A leucine at the end of a helix, flanked by two glycines, marks the site on this target, a SKI/SNO/DAC domain-containing protein from Bilateria. It offers a hydrophobic knob with accessible backbone on either side. The binder is a nanobody. All structures and outcomes here are computed predictions, and no binding has been measured.

Target sequence: MQAPIMHPSASSSNHVQLIEYRGAQVAAFNVEGRGALICLPQAFELFLKHFVGGLHTVYTKLKRLEIQPVVCNVEQVRILRGLGAIQPGVNRCKLIAPREFDILYADCTTSR

Starting nanobody: QWQLVESGGGLVQAGGSLRLSCTASGFTISPLVMGWYRQTAGNEREWVAFIGLNGIIIYADSVEGRFTISRDNAKNTVYLQMNSLKPEDTAVYYCAAGRFFSGSRPVLQYWGQGTPVTVSS

In silico complex, binder last:
């Protein structure tokens, strides 16, 4: 993380918010240039776990959809774990824009 | 049977302070994320502050620097210290508890009945 000085250009904020998304509270971080991004494992657990077998399938679908999630830094992972947004023992987590998750959701729920 | 009971709400002048309490019975809060929400008439409930595990605390931007959430697991109680209150803080304040990964819908699972706070100008 670069030092926050007098030129705010690009930064990844460790300031977490809980946002209402699809009827649930979802953890989010503001990523400059991308806006507020939501915790992908949390969103999967809330909205997709009954439609696809696991997160590996989610990542395969994201590659096909040409969506690149953002990798959390260490502090963001600690915050998400402390909030219960990801399971204990999880050391890596990705963030996704709500609009990108909507595209993924449509792909998972309208394809057979 | 479980309960969350809020107390400490009331009428206060702008610039004043209030301390809300929320005590749980029928379950232990120590393994849970605890939080405060507020709701004004005709609007959706908005989150205010959460206190998670291992010292993780988060605040809504509108209250950061003015409100402080804390917990006392021995008393099974969570607190919200509200300082520098503004008329826009007027709302019914709700205590909530749960886990994000508990059950099939990982949301806050326990809610109190609410305690009204009115901040007069």
């Amino acid at each position: 993380m670069q030092a926050p000085i007098m030129h705010p250009s690009a930064s990844s904020s460790n300031h977490v918010q809980l946002i209402e998304y699809r009827g649930a509270q979802v953890a989010a971080f503001n990523v400059e240039g991308r806006g507020a991004l939501i915790c992908l494992p949390q969103a999967f657990e809330l909205f997709l776990k009954h439609f696809v077998g696991g997160l590996h399938t989610v990542y395969t679908k994201l590659k096909r959809l040409e969506i690149q999630p953002v990798v959390c830094n260490v502090e963001q992972v600690r915050i998400l774990r402390g909030l219960g947004a990801i399971q204990p023992g999880v050391n890596r987590c990705k963030l996704i824009a709500p609009r990108e998750f909507d595209i993924l959701y449509a792909d998972c729920t309208t394809s057979r | 049977q479980w309960q969350l009971v809020e107390s400490g709400g009331g009428l206060v002048q702008a610039g004043g302070s209030l301390r809300l309490s929320c005590t749980a019975s029928g379950f232990t809060i120590s393994p849970l994320v605890m939080g405060w929400y507020r709701q004004t008439a005709g609007n959706e409930r908005e989150w205010v502050a959460f206190i998670g595990l291992n010292g993780i605390i988060i605040y809504a931007d509108s209250v950061e620097g003015r409100f402080t959430i804390s917990r006392d697991n021995a008393k099974n109680t969570v607190y919200l210290q509200m300082n520098s209150l503004k008329p826009e803080d007027t709302a019914v304040y709700y205590c909530a508890a749960g886990r994000f990964f508990s059950g099939s819908r990982p949301v806050l699972q326990y809610w109190g009945q609410g305690t009204p706070v009115t901040v007069s100008s």

Numbering is sequential along each chain and follows no antibody scheme. The knob is target Leu83, contacted at the start by binder Val33 in CDR1, Ile56 and Ile58 in CDR2, and Phe100 in CDR3. Binder Trp47 and Phe50 cover Leu18 on a target strand, while binder Phe101 lies along the target loop that begins at Gly84. Each round is compared with the reference, the best design so far.

## Round 1: Positions 100 and 104

Swapping binder phenylalanine 100 to methionine and serine 104 to threonine leaves the score about level. Phe100 rests on target Leu83 and Gly84, whereas the flexible methionine keeps only Gly84. Thr104 gives up the serine's faint touch on target Glu45. These losses carry no clear net cost, and the starting design remains the reference.

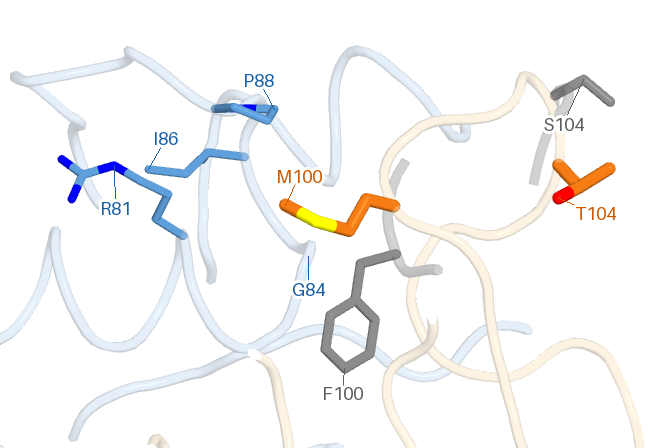
Phenylalanine 100 to methionine and serine 104 to threonine near target Arg81, Gly84 and Ile86, with the old binder laid onto the new pose, old side chains gray, new ones orange and target residues blue. Each close-up shows one of several predicted models, with close polar atoms joined by dashes; the discussion ignores those that don't recur across predictions.

## Round 2: Positions 33, 52 and 100

With valine 33 to isoleucine, glycine 52 to aspartate and phenylalanine 100 to leucine, the binder is far inferior by the score. In the reference, Val33 and Phe100 meet target Leu83, and Gly52 grazes target Gly82. The variant cannot be placed reliably. A charged side chain beside the helix end could be costly, but the three swaps cannot be separated.

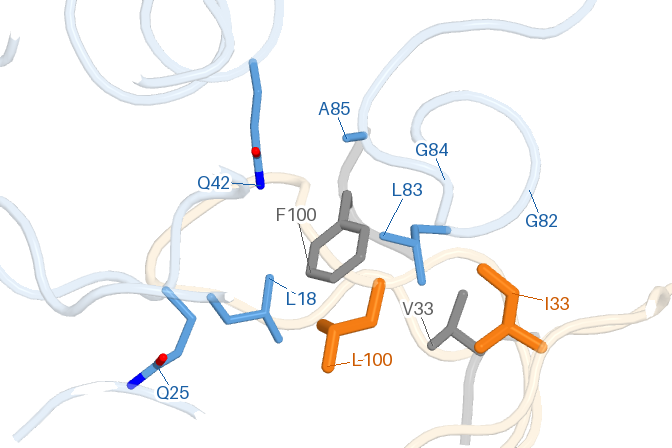
Phenylalanine 100 to leucine and valine 33 to isoleucine, with target Leu18, Gln42, Leu83 and Gly84.

## Round 3: Positions 100 and 101

Phenylalanine 100 to leucine and phenylalanine 101 to alanine together roughly match the reference in silico. Leu100 keeps target Leu83, trades Gly84 for Leu18, and hydrogen-bonds through its backbone to target Gln42. Where Phe101 lies on target Gly84, Ala85 and Gln87, alanine touches Gln42 and Ala85 and uses its backbone to bond with Gly84 and Gln87. The hydrogen bonds may offset the lost aromatic surface. Neither swap is kept.

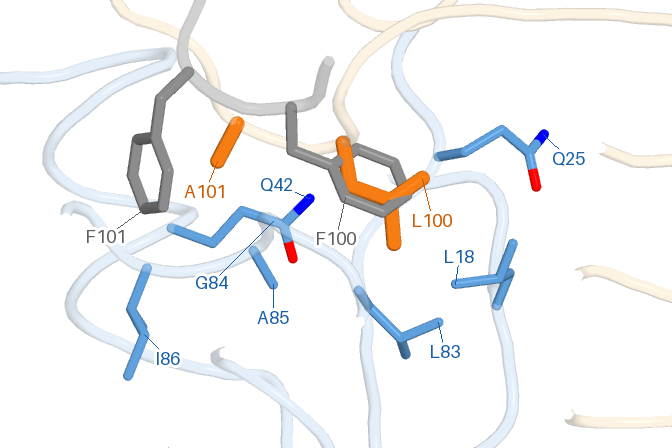
Phenylalanine 100 to leucine and phenylalanine 101 to alanine, among target Leu18, Gln42, Leu83, Gly84 and Ala85.

## Round 4: Positions 33 and 101

Changing valine 33 to threonine and phenylalanine 101 to aspartate gives a binder that underperforms in silico. No dependable pose emerges. Both swaps put polar groups where hydrophobic ones meet the target, at Leu83 and along the Gly84 loop. Stripping water from such groups is expensive without a partner, which may explain the decline.

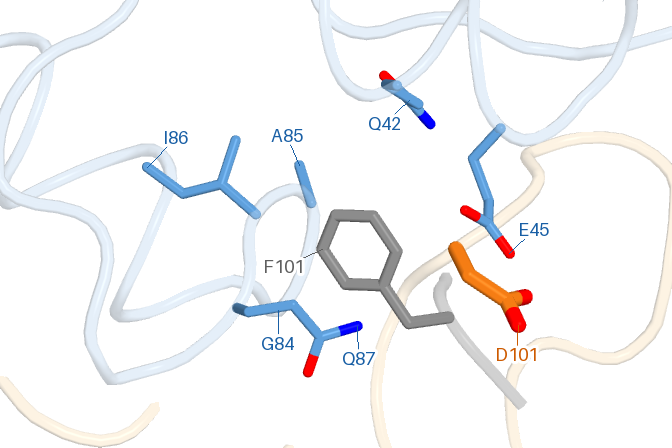
Phenylalanine 101 to aspartate, beside target Gln42, Glu45, Ala85 and Gln87.

## Round 5: Position 52

Glycine 52 to methionine, on its own, is far inferior by the score. The glycine only brushes target Gly82, yet with methionine the complex has no trustworthy arrangement. Glycine probably serves here by leaving room for the target helix, or by allowing a particular CDR2 backbone shape. A residue can matter greatly while making almost no contact.

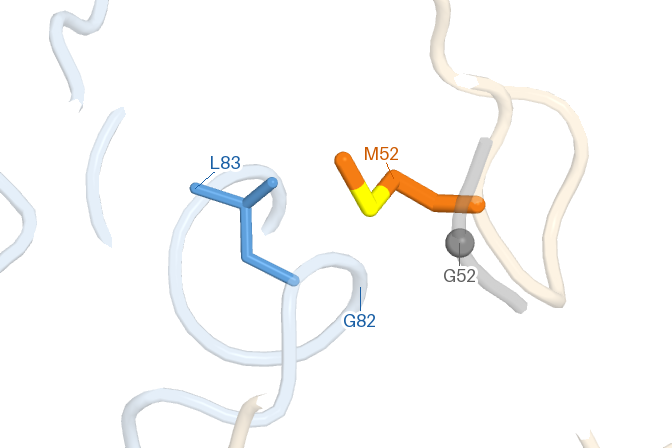
Glycine 52 to methionine, next to target Gly82 and Leu83.

## Round 6: Positions 58 and 101

The binder carrying isoleucine 58 to methionine and phenylalanine 101 to valine underperforms in silico. Ile58 normally bridges target Val16 and Leu83, and Phe101 covers the target loop, but the new pose is too uncertain to read. Both replacements are hydrophobic, so shape at one or both positions is a likelier cause than polarity.

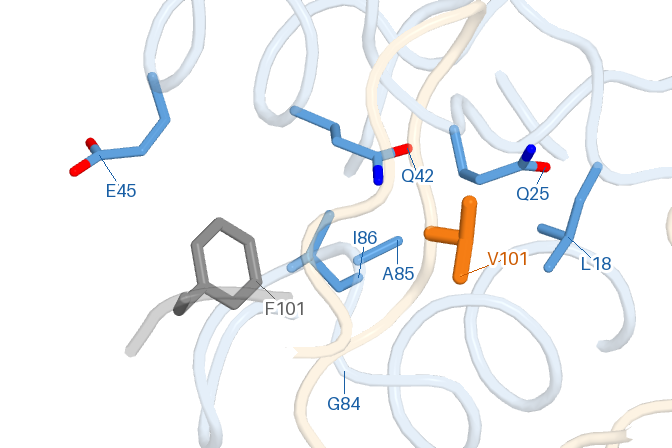
Phenylalanine 101 to valine, laid onto the earlier design's pose, near target Gln42, Glu45, Gly84 and Ala85.

## Round 7: Position 101

Phenylalanine 101 to histidine makes little difference to the score. The more polar ring loses the packing on target Gly84, Ala85 and Gln87 and finds no lasting partner. Its neighbours may compensate: binder Ser102 now touches and hydrogen-bonds to target Gln87, and the backbone of binder Gly103 bonds to target Lys49. The reference is unchanged.

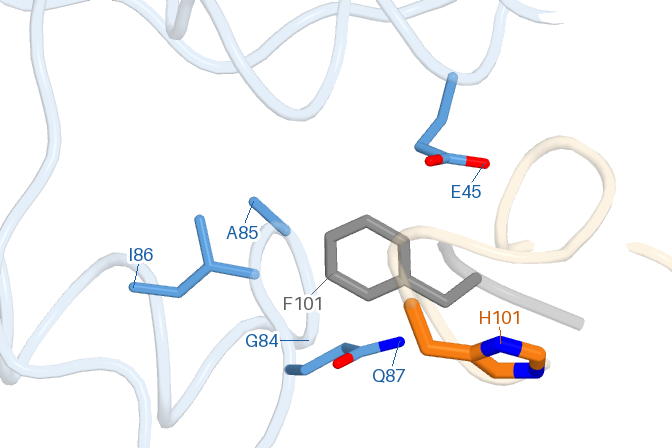
Phenylalanine 101 to histidine, with target Glu45, Gly84, Ala85 and Gln87.

## Round 8: Positions 58 and 101

Isoleucine 58 to valine, paired with phenylalanine 101 to leucine, outperforms the reference in silico. The shorter Val58 keeps target Val16 and exchanges Leu83 for Gln17 and Leu18. Leu101 merely skims target Gly84, making less contact than the ring it replaces. A better seat for CDR2 against the target strand is plausible, though neither swap is tested alone. This design becomes the reference.

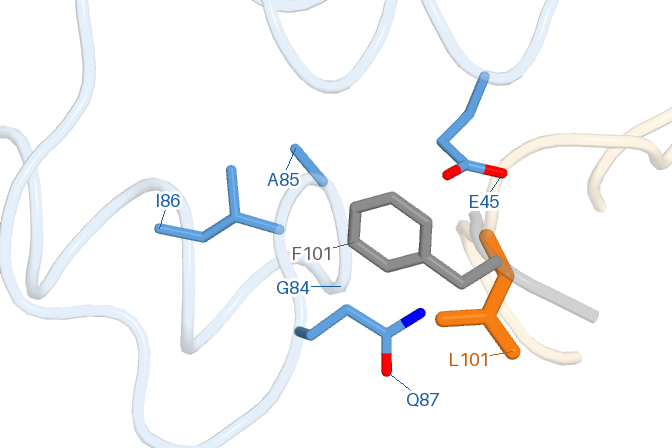
Phenylalanine 101 to leucine, alongside target Glu45, Gly84, Ala85 and Gln87.

## Round 9: Positions 99 and 100

After arginine 99 to asparagine and phenylalanine 100 to leucine, the binder is superior by the score. Arg99 has no stable partner on the target, and Asn99 lightly touches Gly84. Phe100 by now only grazes target Leu83 and Gly84, while Leu100 sits against Leu83 and Ala85 and forms backbone hydrogen bonds to Gln42 and Gly84. Binder Leu101 also gains target Gln42, Glu45 and Ala85.

CDR3 appears to settle closer to the target. The Gln42 bond also accompanies Leu100 in round 3, but the improvement here belongs to the pair, and both swaps carry forward.

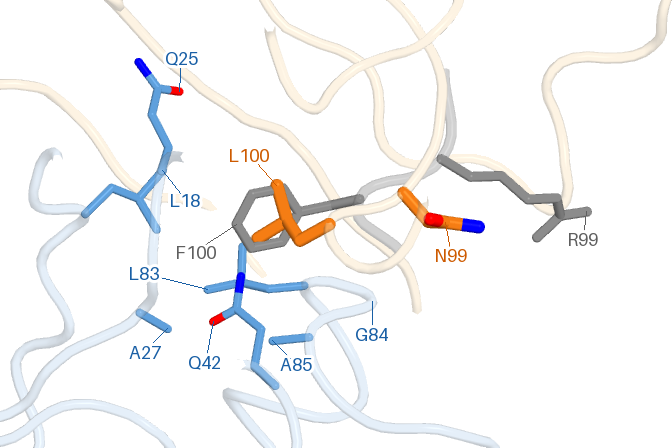
Arginine 99 to asparagine and phenylalanine 100 to leucine, with target Gln42, Leu83, Gly84 and Ala85.

## Round 10: Position 105

The score hardly moves when arginine 105 is swapped to glycine. The arginine's contact with target Gly23 disappears, and binder Val58 picks up target Leu83. This long, charged side chain seems dispensable, but the swap is not adopted.

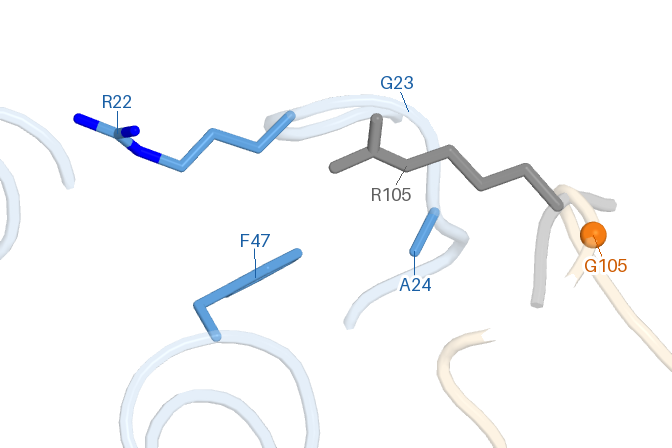
Arginine 105 to glycine, near target Arg22, Gly23 and Ala24.

## Round 11: Positions 52 and 100

Glycine 52 to alanine with leucine 100 to glutamate underperforms by a wide margin in silico. The prediction yields no credible pose. Even a methyl group may crowd the approach to target Gly82, and glutamate brings a charge to where leucine meets the nonpolar target residues Leu83 and Ala85. Either swap could be responsible.

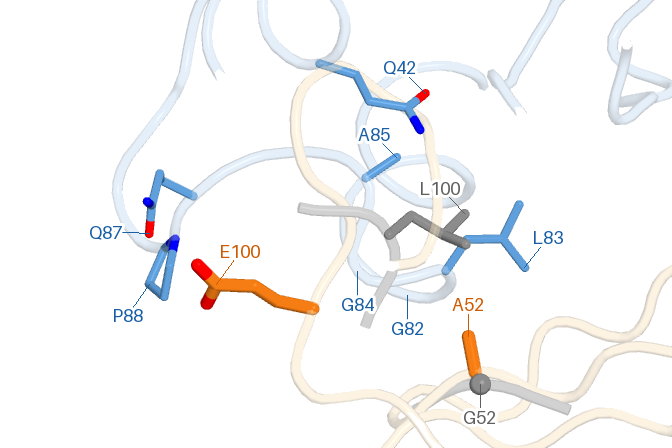
Leucine 100 to glutamate and glycine 52 to alanine, laid onto the earlier design's pose, with target Gln42, Gly82, Leu83 and Ala85.

## Round 12: Positions 57, 58 and 101

Isoleucine 57 to lysine, valine 58 to isoleucine and leucine 101 to glycine make the binder inferior by the score. Position 57 has no steady contact either way, and position 58 shifts from target Leu18 to Leu83. Leu101 spans target Gln42, Glu45, Ala85, Ile86 and Gln87, whereas glycine offers just a backbone bond to Gly84. Binder Trp47, Ile56 and Arg105 also lose target Gln25, Gly82 and Gly23, respectively. Thinner packing across the interface is a likely cause.

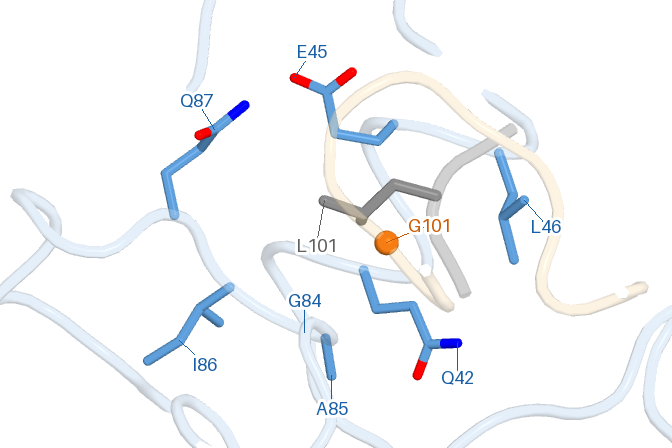
Leucine 101 to glycine, among target Gln42, Glu45, Gly84, Ala85 and Gln87.

## Round 13: Position 102

Serine 102 to glycine outperforms the reference in silico. Both residues only brush target Leu46, so the contacts do not explain the gain. Glycine can adopt backbone angles that are awkward for serine and might relax the CDR3 turn. The swap joins the reference.

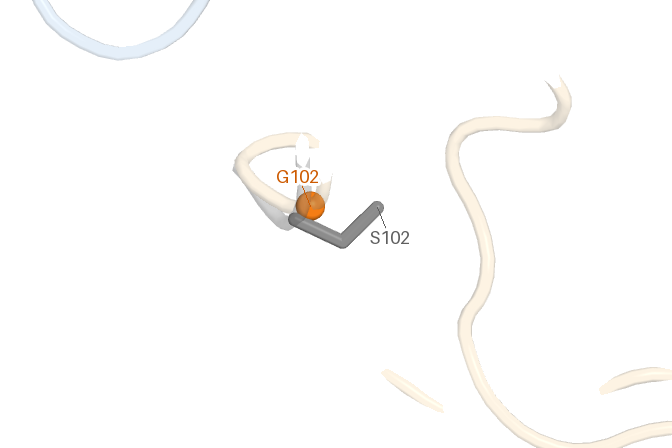
Serine 102 to glycine, with no target residue close enough to be drawn.

## Round 14: Positions 53, 104 and 107

Combining leucine 53 to glutamine, serine 104 to arginine and valine 107 to glycine gives a design superior by the score. Position 53 keeps its backbone bond to target Gly82, and position 104 stays free of lasting contact. Val107 lies on target Ala24 and Gln25, while Gly107 scarcely reaches Gln25. Binder Pro106 gains target Gly23 and Ala24, but binder Tyr37 loses its hydrogen bond to target Gln25, and binder Leu100 leaves target Leu83. This mixed exchange points to no single cause. All three swaps are kept.

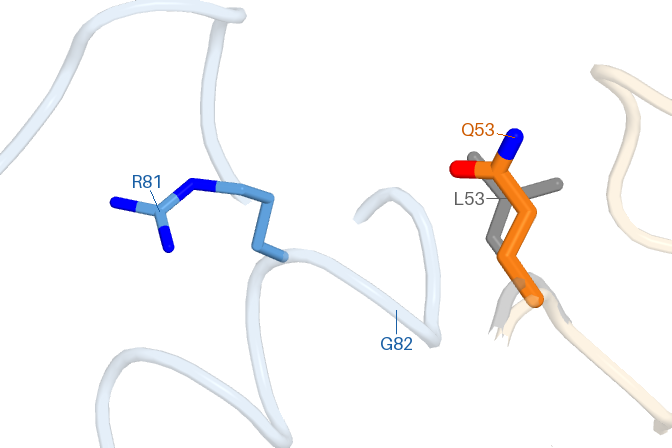
Leucine 53 to glutamine, beside target Arg81 and Gly82.

## Round 15: Position 101

Leucine 101 to tyrosine performs on a par with the reference in silico. Tyrosine retains target Glu45, Ala85, Ile86 and Gln87, drops Gln42, and adds Gly84 and Pro88, with a backbone bond to Gly84. Binder Leu100 regains target Leu83. The site evidently has room for a ring, but broader contact brings no clear benefit, so leucine stays.

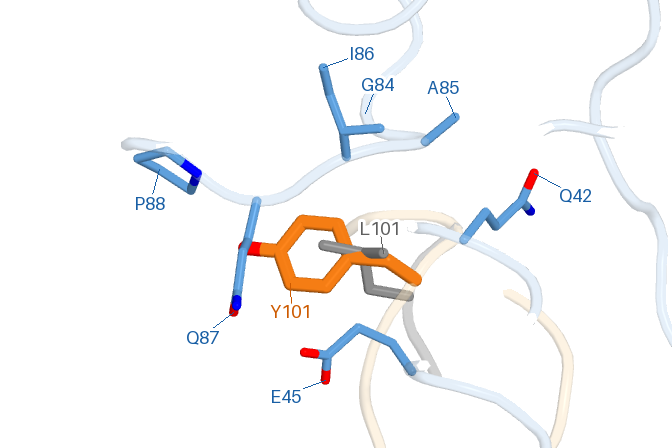
Leucine 101 to tyrosine, with target Gln42, Glu45 and Gly84 through Pro88.

## Round 16: Positions 52, 106 and 107

Swapping glycine 52, proline 106 and glycine 107 each to tyrosine leaves the binder far inferior by the score. No reliable complex is predicted. Large rings replace compact residues next to target Gly82 and the stretch from Gly23 to Gln25. The result fits the other swaps at position 52, although the CDR3 changes may contribute.

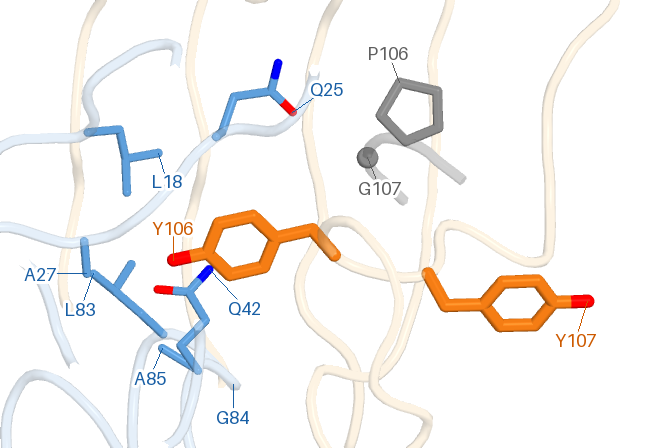
Proline 106 to tyrosine and glycine 107 to tyrosine, laid onto the earlier design's pose, with target Leu18, Gln25, Gln42 and Leu83.

## Round 17: Position 101

With leucine 101 to serine, the design underperforms heavily in silico. Serine keeps target Glu45 and Ala85 and hydrogen-bonds to Gly84 through both backbone and side chain, while binder Leu100 regains target Leu83. Packing on target Gln42, Ile86 and Gln87 is lost, however, and the new bonds apparently cannot replace it. Alanine and histidine are tolerated in rounds 3 and 7, so this reliance on packing probably depends on the surrounding CDR3 sequence.

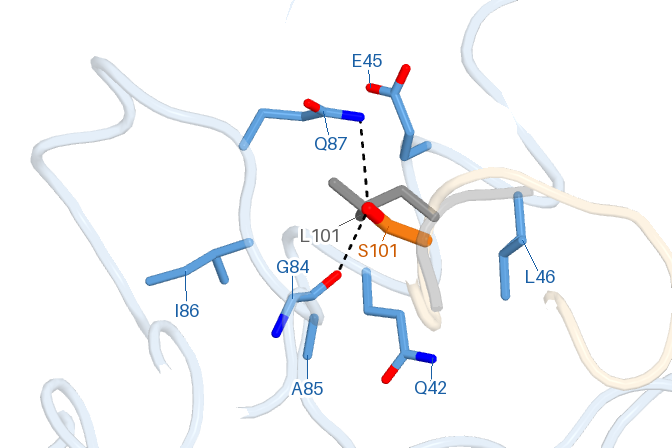
Leucine 101 to serine, near target Gln42, Glu45, Gly84, Ile86 and Gln87.

## What the target favors

The best design is the one from round 14, far superior to the start by the score and with a confidently predicted interface. It carries Gln53, Val58, Asn99, Leu100, Leu101, Gly102, Arg104 and Gly107.

Final nanobody: QWQLVESGGGLVQAGGSLRLSCTASGFTISPLVMGWYRQTAGNEREWVAFIGQNGIIVYADSVEGRFTISRDNAKNTVYLQMNSLKPEDTAVYYCAAGNLLGGRRPGLQYWGQGTPVTVSS

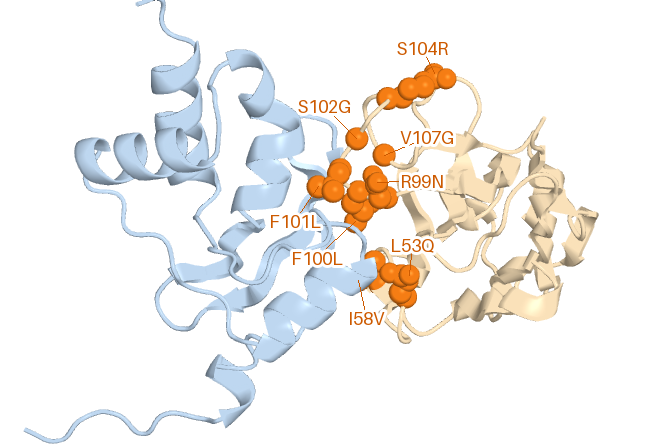
The whole final complex, with the target pale blue, the binder pale orange and side chains that differ from the start as orange spheres.

The predictions favor hydrophobic cover for target Leu18 and Leu83, supplied by binder Val33, Trp47, Phe50, Ile56, Val58 and Leu100. They also favor backbone pairing with the flanking glycines: binder position 53 with target Gly82, and position 100 with target Gly84, alongside its bond to target Gln42. In CDR3 they prefer Asn99 together with Leu100, then a sizeable side chain such as leucine or tyrosine at 101 to lie across target Glu45 and the loop, then glycine at 102. Binder Pro106 completes the interface at target Gly23 and Ala24.

The clearest things to avoid are serine at 101 in this CDR3 and a side chain at 52, where every variant fares far worse, though only methionine is tested alone. Acidic residues at 100 or 101 also look unfavorable, with the caution that they appear only alongside other swaps.